A tryptophan sits on one helix of the binding site on this DUF4375 domain-containing protein, among histidines, arginines and hydrophobic side chains. A 65-residue minibinder is modelled against it.

Target sequence: MPNLRILFAKATDPSARDVLTCIREDGTRTWSKLHAAFPIHDITHFAVESELRAANGFFGLLAQGWDITDFGLPDKRALMPLEALWVEHVVGVIWREYVTSESGSYDAFSATLDSTISSFRENLDRNTRRQGPRASYSEADKEVLNRRVSDEQRSSIMARIGELAAAWVQTPRGQILELAFSA

Starting binder: MSIRDRLTPEERAVFDSLMRGEDAPSSSLSFFLSLFKNPDDFGSDREFAEENLLAFIRAYLRLTR

The predicted pose of the binder on its target:
């Protein structure tokens, strides 16, 4: 039994929105409507988190009991572990590369990711004024921000995104593309 | 120059719809939209959020035409 079953359901009616449903090991679930049949961002999360074995990324947190809508709530985002935030940045860089069809060199990708993480780290340290509950990050926790993504990992992730995107296009209306997530 | 000013009229219509909360985003994209709307949440990683939102809007229009 995987930690999380990820179901992308393509609407029978082309004017209706497709649906993402995630089913946990205990049978509980969380779901959300997708933007206009465009699951590529969620597919990118799956590819990144699976390849990098990130247990506390988006799908990892869903497997642990988070609701999909929690990620849009400031109070819940304040509780995200640093690994989840690191994953968001990796996904952001890779996803943009994929959807713009701009295949830069690995050196350019690596420099962009380093710059983005550096800015995030600086801003994280500076912005301590938020009221209410928030995650506390030890120096050991911050080591996740030093993780690297190798050229081989990047290439594998990009290939996987392409495979799943094609599988989604080929999914007939009324049917489901199902993925199994285990970190 | 604001991100909205960098957009075509068609892109701007998508941007304005997202800012009004219409067509609630896919769950993973909600992070970027929420960060853009609340820049103080994680130390104003605003440039990162803006570039991802721009890429989303452009990809969305390309894929839905």
């Amino acid at each position: 039994m995987p930690n999380l079953r990820i179901l992308f359901a393509k609407a029978t009616d082309p004017s209706a929105r497709d649906v993402l449903t995630c089913i946990r090991e205990d049978g509980t679930r969380t779901w959300s409507k997708l933007h206009a049949a465009f699951p590529i961002h969620d597919i990118t999360h799956f590819a990144v988190e699976s390849e990098l074995r990130a247990a506390n990324g988006f799908f990892g947190l869903l497997a642990q009991g988070w609701d999909i809508t929690d990620f849009g709530l400031p109070d819940k985002r304040a509780l995200m572990p640093l690994e989840a935030l690191w994953v968001e940045h990796v996904v952001g860089v890779i996803w943009r590369e994929y959807v713009t069809s701009e295949s830069g060199s690995y050196d350019a990708f690596s420099a962009t990711l380093d710059s983005t993480i550096s800015s995030f780290r600086e801003n994280l340290d500076r912005n301590t004024r938020r009221q209410g509950p928030r995650a506390s990050y030890s120096e050991a926790d911050k080591e996740v921000l030093n993780r690297r993504v190798s050229d081989e990992q990047r290439s594998s992730i990009m290939a996987r995104i392409g495979e799943l995107a094609a599988a989604w296009v080929q999914t007939p209306r009324g049917q489901i593309l199902e993925l199994a997530f285990s970190a | 120059m604001s991100i909205r000013d960098r957009l075509t009229p068609e892109e701007r219509a998508v941007f304005d719809s997202l800012m009004r909360g219409e067509d609630a985003p896919s769950s993973s994209l909600s992070f970027f939209l929420s960060l853009f709307k609340n820049p103080d949440d994680f130390g104003s990683d605003r440039e990162f959020a803006e570039e991802n939102l721009l890429a989303f809007i452009r990809a969305y229009l390309r894929l839905t035409r």

Every structure and outcome here is a computed view of the interface, with nothing measured in a lab. Each variant modifies the best design so far, and its swaps carry forward only where stated. Swapped residues are always the binder's, and their contact partners the target's.

## Variant 1: Phe42

On this prediction, arginine in place of Phe42 would leave binding about the same. The loop phenylalanine rests against Arg77 and Leu85, whereas arginine only grazes Leu124, Asn127 and Ala135. New contacts with target His35 may offset the lost packing.

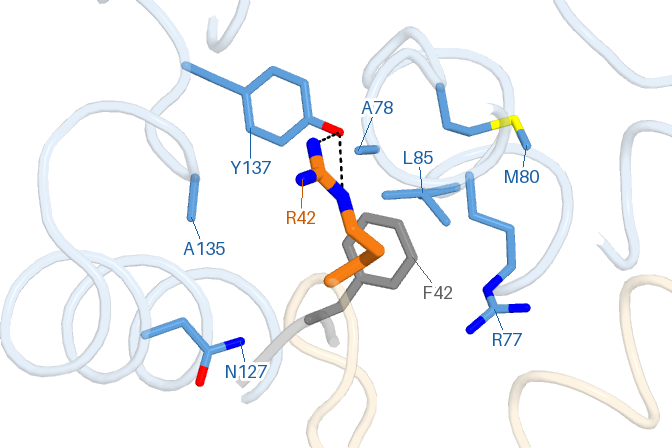
Arginine (orange) in place of Phe42 (gray), with target residues including Arg77, Leu85 and Asn127 in blue. Each close-up shows one of several predicted models, with close polar atoms joined by dashes; the discussion ignores those that don't recur across predictions.

## Variant 2: Ala55

Serine in place of Ala55 gives a binder predicted to hold about as tightly as before. This third-helix position keeps Arg96 and adds Trp95, so a small polar group seems tolerated.

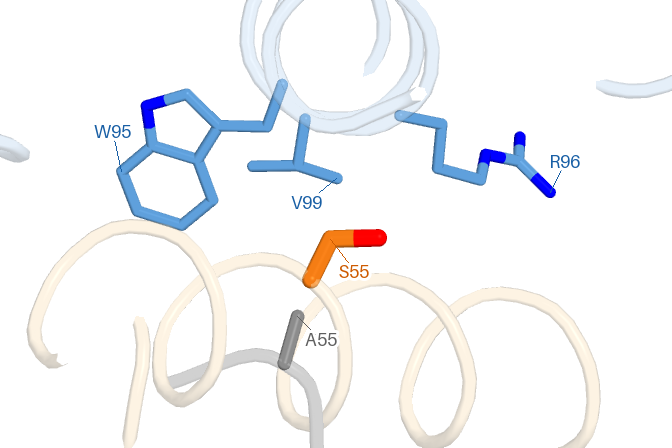
Serine in place of Ala55, with target Trp95, Arg96 and Val99.

## Variant 3: Phe56

With glutamate in place of Phe56, the binder is expected to underperform the best design so far. The ring lies against His35 and Trp95, and trading it for a charge probably sacrifices hydrophobic packing. The variant cannot be placed reliably, so its contacts are unknown.

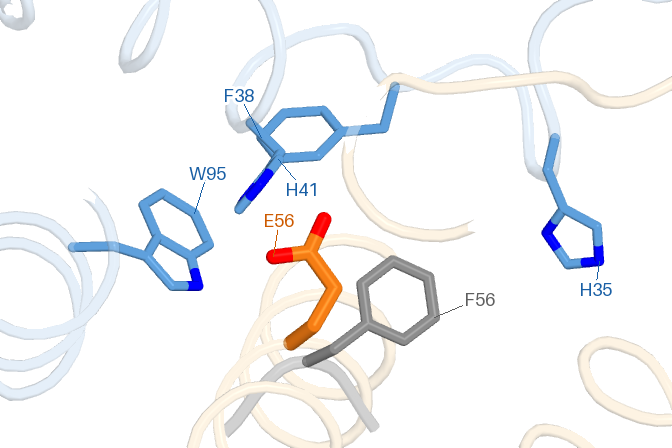
Glutamate in place of Phe56, with target His35, Phe38, His41 and Trp95.

## Variant 4: Asp23 and Phe56

Glutamate in place of Asp23 and leucine in place of Phe56 would make little difference to predicted binding. Glutamate preserves the salt bridge to Arg17, though the backbone hydrogen bond to His35 goes. Leucine keeps Trp95 and exchanges His35 for Phe38 and His41, plausibly supplying enough hydrophobic surface in this pose.

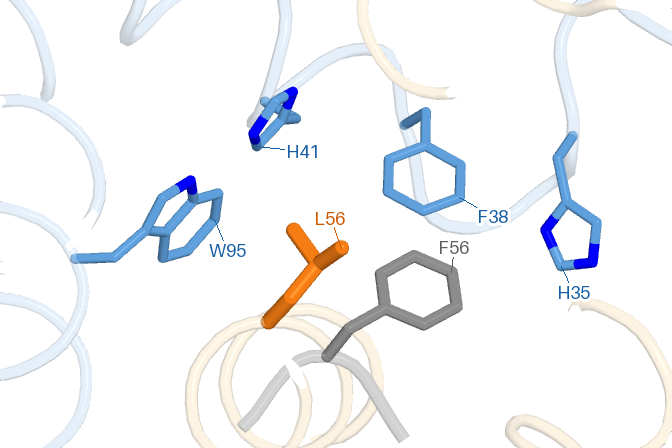
Leucine in place of Phe56, with target His35, Phe38, His41 and Trp95.

## Variant 5: Ser26

Glutamate in place of Ser26 gives a binder predicted to hold far more tightly, and the swap carries forward. Serine brushes Lys33, Leu34, His35 and Asp42, while glutamate only skims Ser32, so direct contacts do not explain the gain. It may come from a shift in pose: binder Ser17 and Leu18 now engage target His35, and binder Ser28 meets Phe38 while losing its backbone hydrogen bond to Asp42.

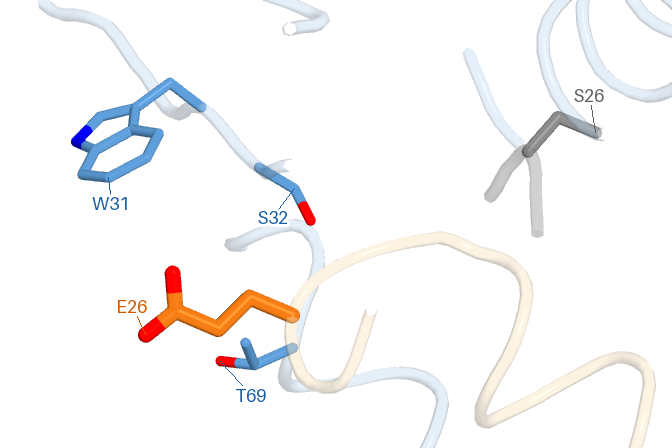
Glutamate in place of Ser26, the old binder overlaid on the new pose, with target Trp31, Ser32 and Thr69.

## Variant 6: Phe42

With tyrosine in place of Phe42, modelled binding falls far below the best design so far. Tyrosine retains Arg77, hydrogen-bonds to it and reaches Leu85. However, binder Ser28 and Leu29 both leave target Phe38, which may outweigh those local additions.

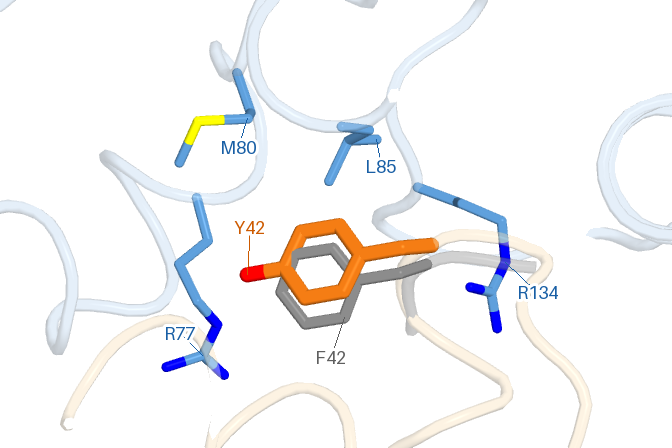
Tyrosine in place of Phe42, with target Arg77, Met80 and Leu85.

## Variant 7: Leu29 and Ser34

On this prediction, phenylalanine in place of Leu29 and tyrosine in place of Ser34 would make binding much weaker. Position 29 moves from His35 and Phe38 to His41 and Trp95, while position 34 settles more fully against Arg77. Lost packing around target Phe38 is again a possible cause, but neither swap is tested alone.

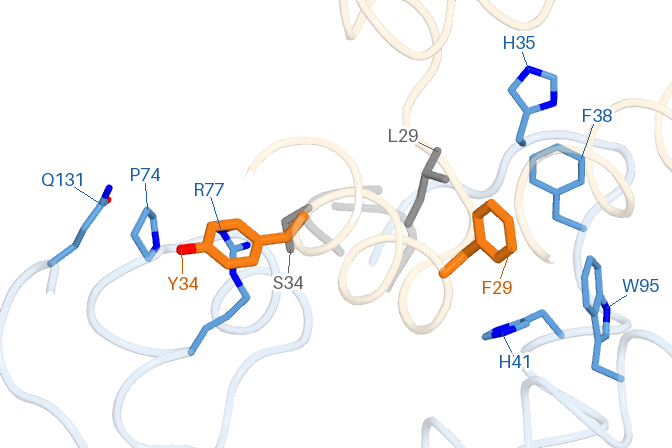
Phenylalanine in place of Leu29 and tyrosine in place of Ser34, with target His35, Phe38, His41, Arg77 and Trp95.

## Variant 8: Phe56

Valine in place of Phe56 gives a far looser predicted hold. The ring now spans Ala37, Phe38, Ile40, His41 and Trp95, of which valine reaches only Trp95. The short, branched side chain probably leaves this pocket underfilled.

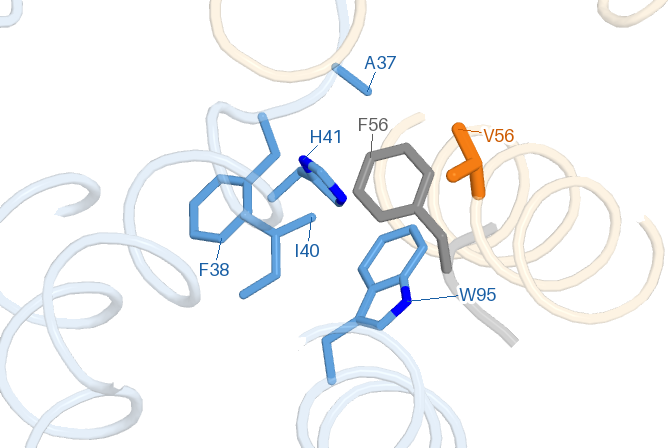
Valine in place of Phe56, with target Ala37, Phe38, Ile40, His41 and Trp95.

## Variant 9: Phe42 and Ser44

With tyrosine in place of Phe42 and phenylalanine in place of Ser44, the binder is predicted to far outperform the best design so far. Both swaps carry forward. Where serine hardly reaches Asn123, Phe44 lies across Leu85, Glu88 and His89. Position 42 loosens its contact with Arg77, which gains hydrogen bonds from binder Ser30. Since Tyr42 alone fares badly, Phe44 probably drives the gain, alone or through the pairing.

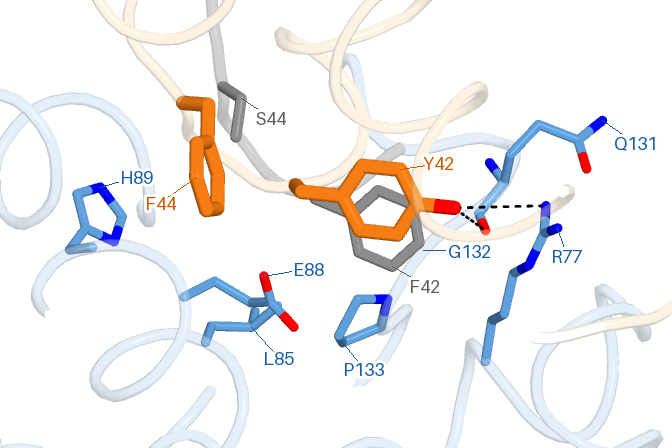
Tyrosine in place of Phe42 and phenylalanine in place of Ser44, with target Arg77, Leu85, Glu88 and His89.

## Variant 10: Arg58

Lysine in place of Arg58 would leave computed binding essentially unchanged. Both lean on Val99, presumably through the hydrocarbon stretch these positively charged side chains share.

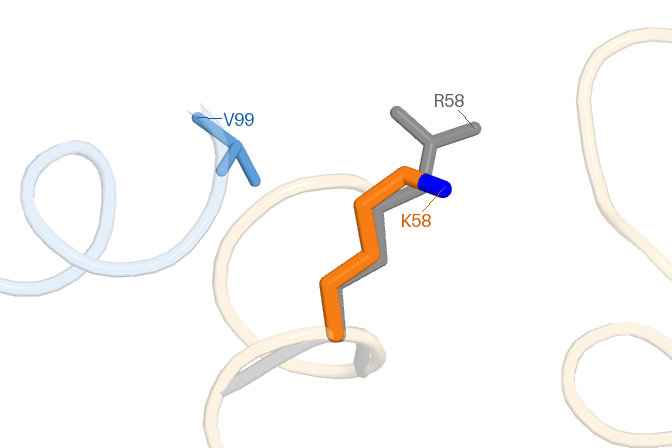
Lysine in place of Arg58, with target Val99.

## Variant 11: Phe44

Glutamine in place of Phe44 yields a binder expected to hold much more loosely. Glutamine keeps His89 but loses Leu85 and Glu88, and binder Ser30 releases Arg77. This supports a need for a broad hydrophobic face at position 44.

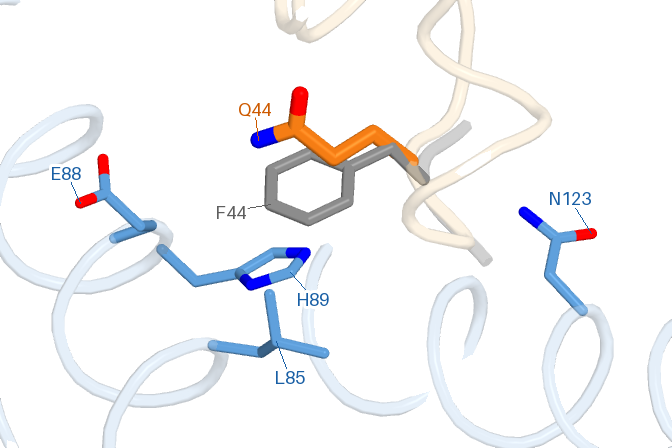
Glutamine in place of Phe44, with target Leu85, Glu88, His89 and Asn123.

## Variant 12: Phe31 and Phe56

With tyrosine in place of Phe31 and leucine in place of Phe56, predicted binding trails the best design so far. Tyrosine keeps the ring's contacts and adds a hydrogen bond to Glu88. Leucine retains His41 and Trp95 but loses Ala37, and binder Ser30 parts from Arg77. Either swap could be responsible.

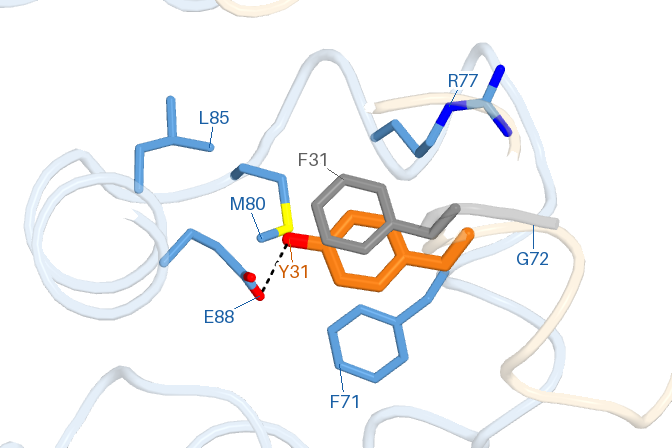
Tyrosine in place of Phe31, with target Phe71, Arg77, Met80 and Glu88.

## Variant 13: Tyr42 and Phe56

As modelled, asparagine in place of Tyr42 and arginine in place of Phe56 would weaken binding greatly. Asparagine sits against Leu85, which tyrosine only grazes. Arginine loses Ala37 but gains a hydrogen bond to His41 and a salt bridge to Glu88. The pose shifts, pulling binder Ser17 and Leu18 off His35. Burying a charge may cost more than the new bonds return, though the swaps' effects cannot be separated.

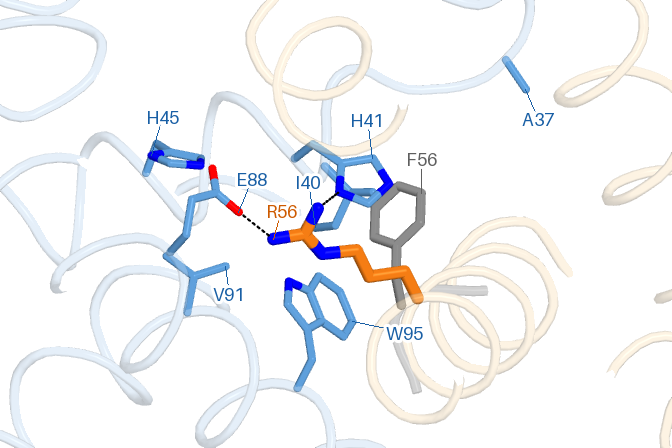
Arginine in place of Phe56, with target Ala37, His41, Glu88 and Trp95.

## Variant 14: Leu18 and Tyr60

Tyrosine in place of Leu18 and arginine in place of Tyr60 give a far looser computed grip. Position 18 loses His35 and finds no stable partner. Position 60 leaves Ala36, Ala37 and Ile40 to hydrogen-bond with His35, and the pose moves. Either loss of packing may contribute.

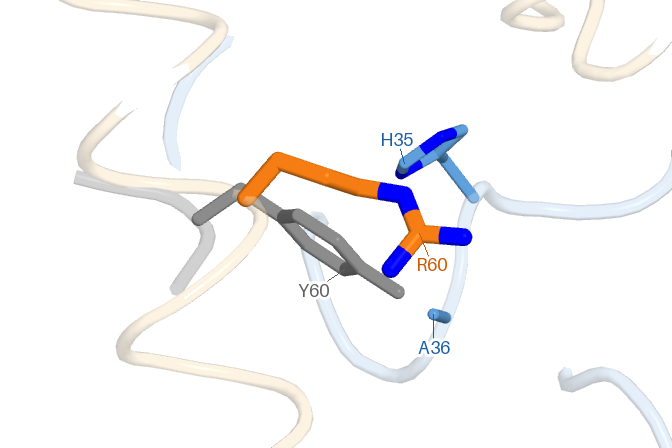
Arginine in place of Tyr60, the old binder overlaid on the new pose, with target His35 and Ala36.

## Variant 15: Arg62

With phenylalanine in place of Arg62, the binder is predicted to roughly match the best design so far. Packing against Tyr98 survives, while the hydrogen bond to its backbone disappears and so seems dispensable.

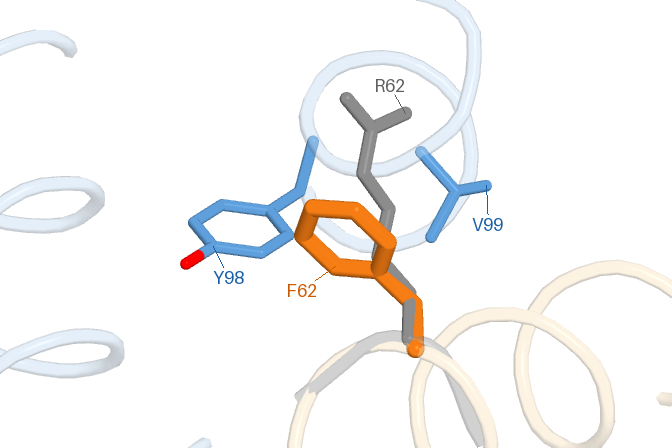
Phenylalanine in place of Arg62, with target Tyr98 and Val99.

## Variant 16: Asp40 and Phe56

On this prediction, tyrosine in place of Asp40 and methionine in place of Phe56 would make binding much weaker. Position 40, previously without a lasting partner, gains a backbone hydrogen bond to Asn127. Methionine keeps His41 and Trp95 and trades Ala37 for Phe38. Binder Ser30 and Phe31 lose Arg77, a possible cause that cannot be pinned on either swap.

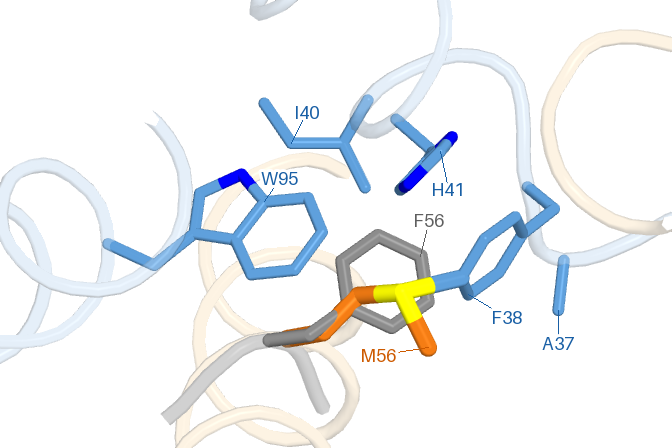
Methionine in place of Phe56, with target Ala37, Phe38, His41 and Trp95.

## Variant 17: Phe31 and Ala55

Leucine in place of Phe31 and tyrosine in place of Ala55 give about the same predicted hold. Leucine keeps Phe71, Arg77 and Met80 but loses Glu88, while tyrosine adds Val99 to Trp95 and Arg96. The swaps may each be neutral, or may cancel.

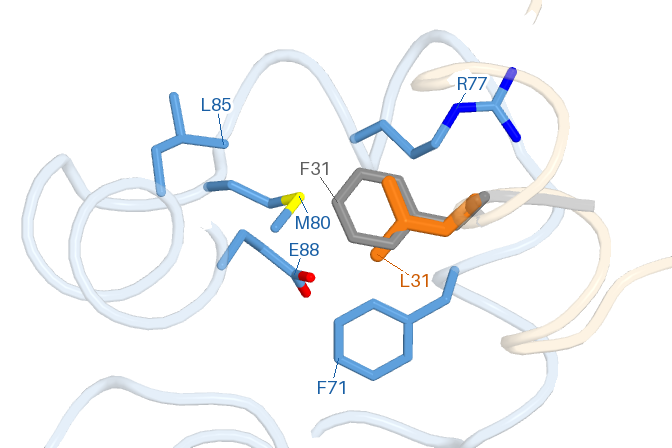
Leucine in place of Phe31, with target Phe71, Arg77, Met80 and Glu88.

## What the predictions favor

The best design overall carries Glu26, Tyr42 and Phe44. Its interface is modelled with confidence, and its predicted binding is far better than the starting binder's.

Final sequence: MSIRDRLTPEERAVFDSLMRGEDAPESSLSFFLSLFKNPDDYGFDREFAEENLLAFIRAYLRLTR

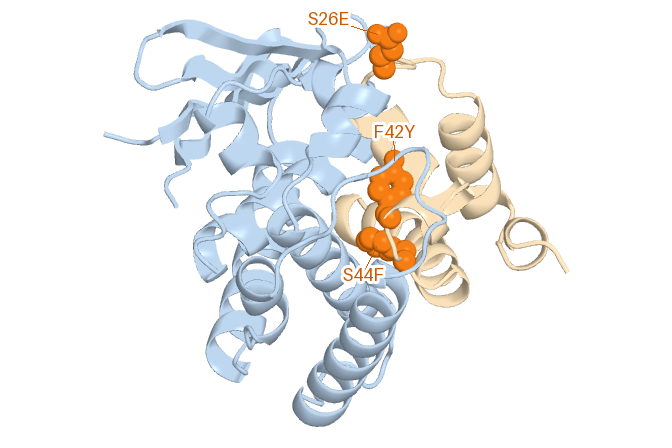
The final complex, with the target pale blue, the binder pale orange and side chains changed from the start as orange spheres.

The predictions favor two aromatic anchors on the binder: Phe56 against target Ala37, His41 and Trp95, and Phe44 against target Leu85, Glu88 and His89. They also favor glutamate at position 26, apparently for a pose that engages target His35 and Phe38. Binder Leu18, Leu29 and Tyr60 are worth keeping as packing residues, although that evidence comes from paired swaps. Positions 55, 58 and 62 tolerate the changes tried.

The predictions disfavor glutamate or valine at position 56, glutamine at 44, and tyrosine at 42 without Phe44. Added hydrogen bonds or salt bridges are no assurance of stronger predicted binding when hydrophobic packing is lost along the way.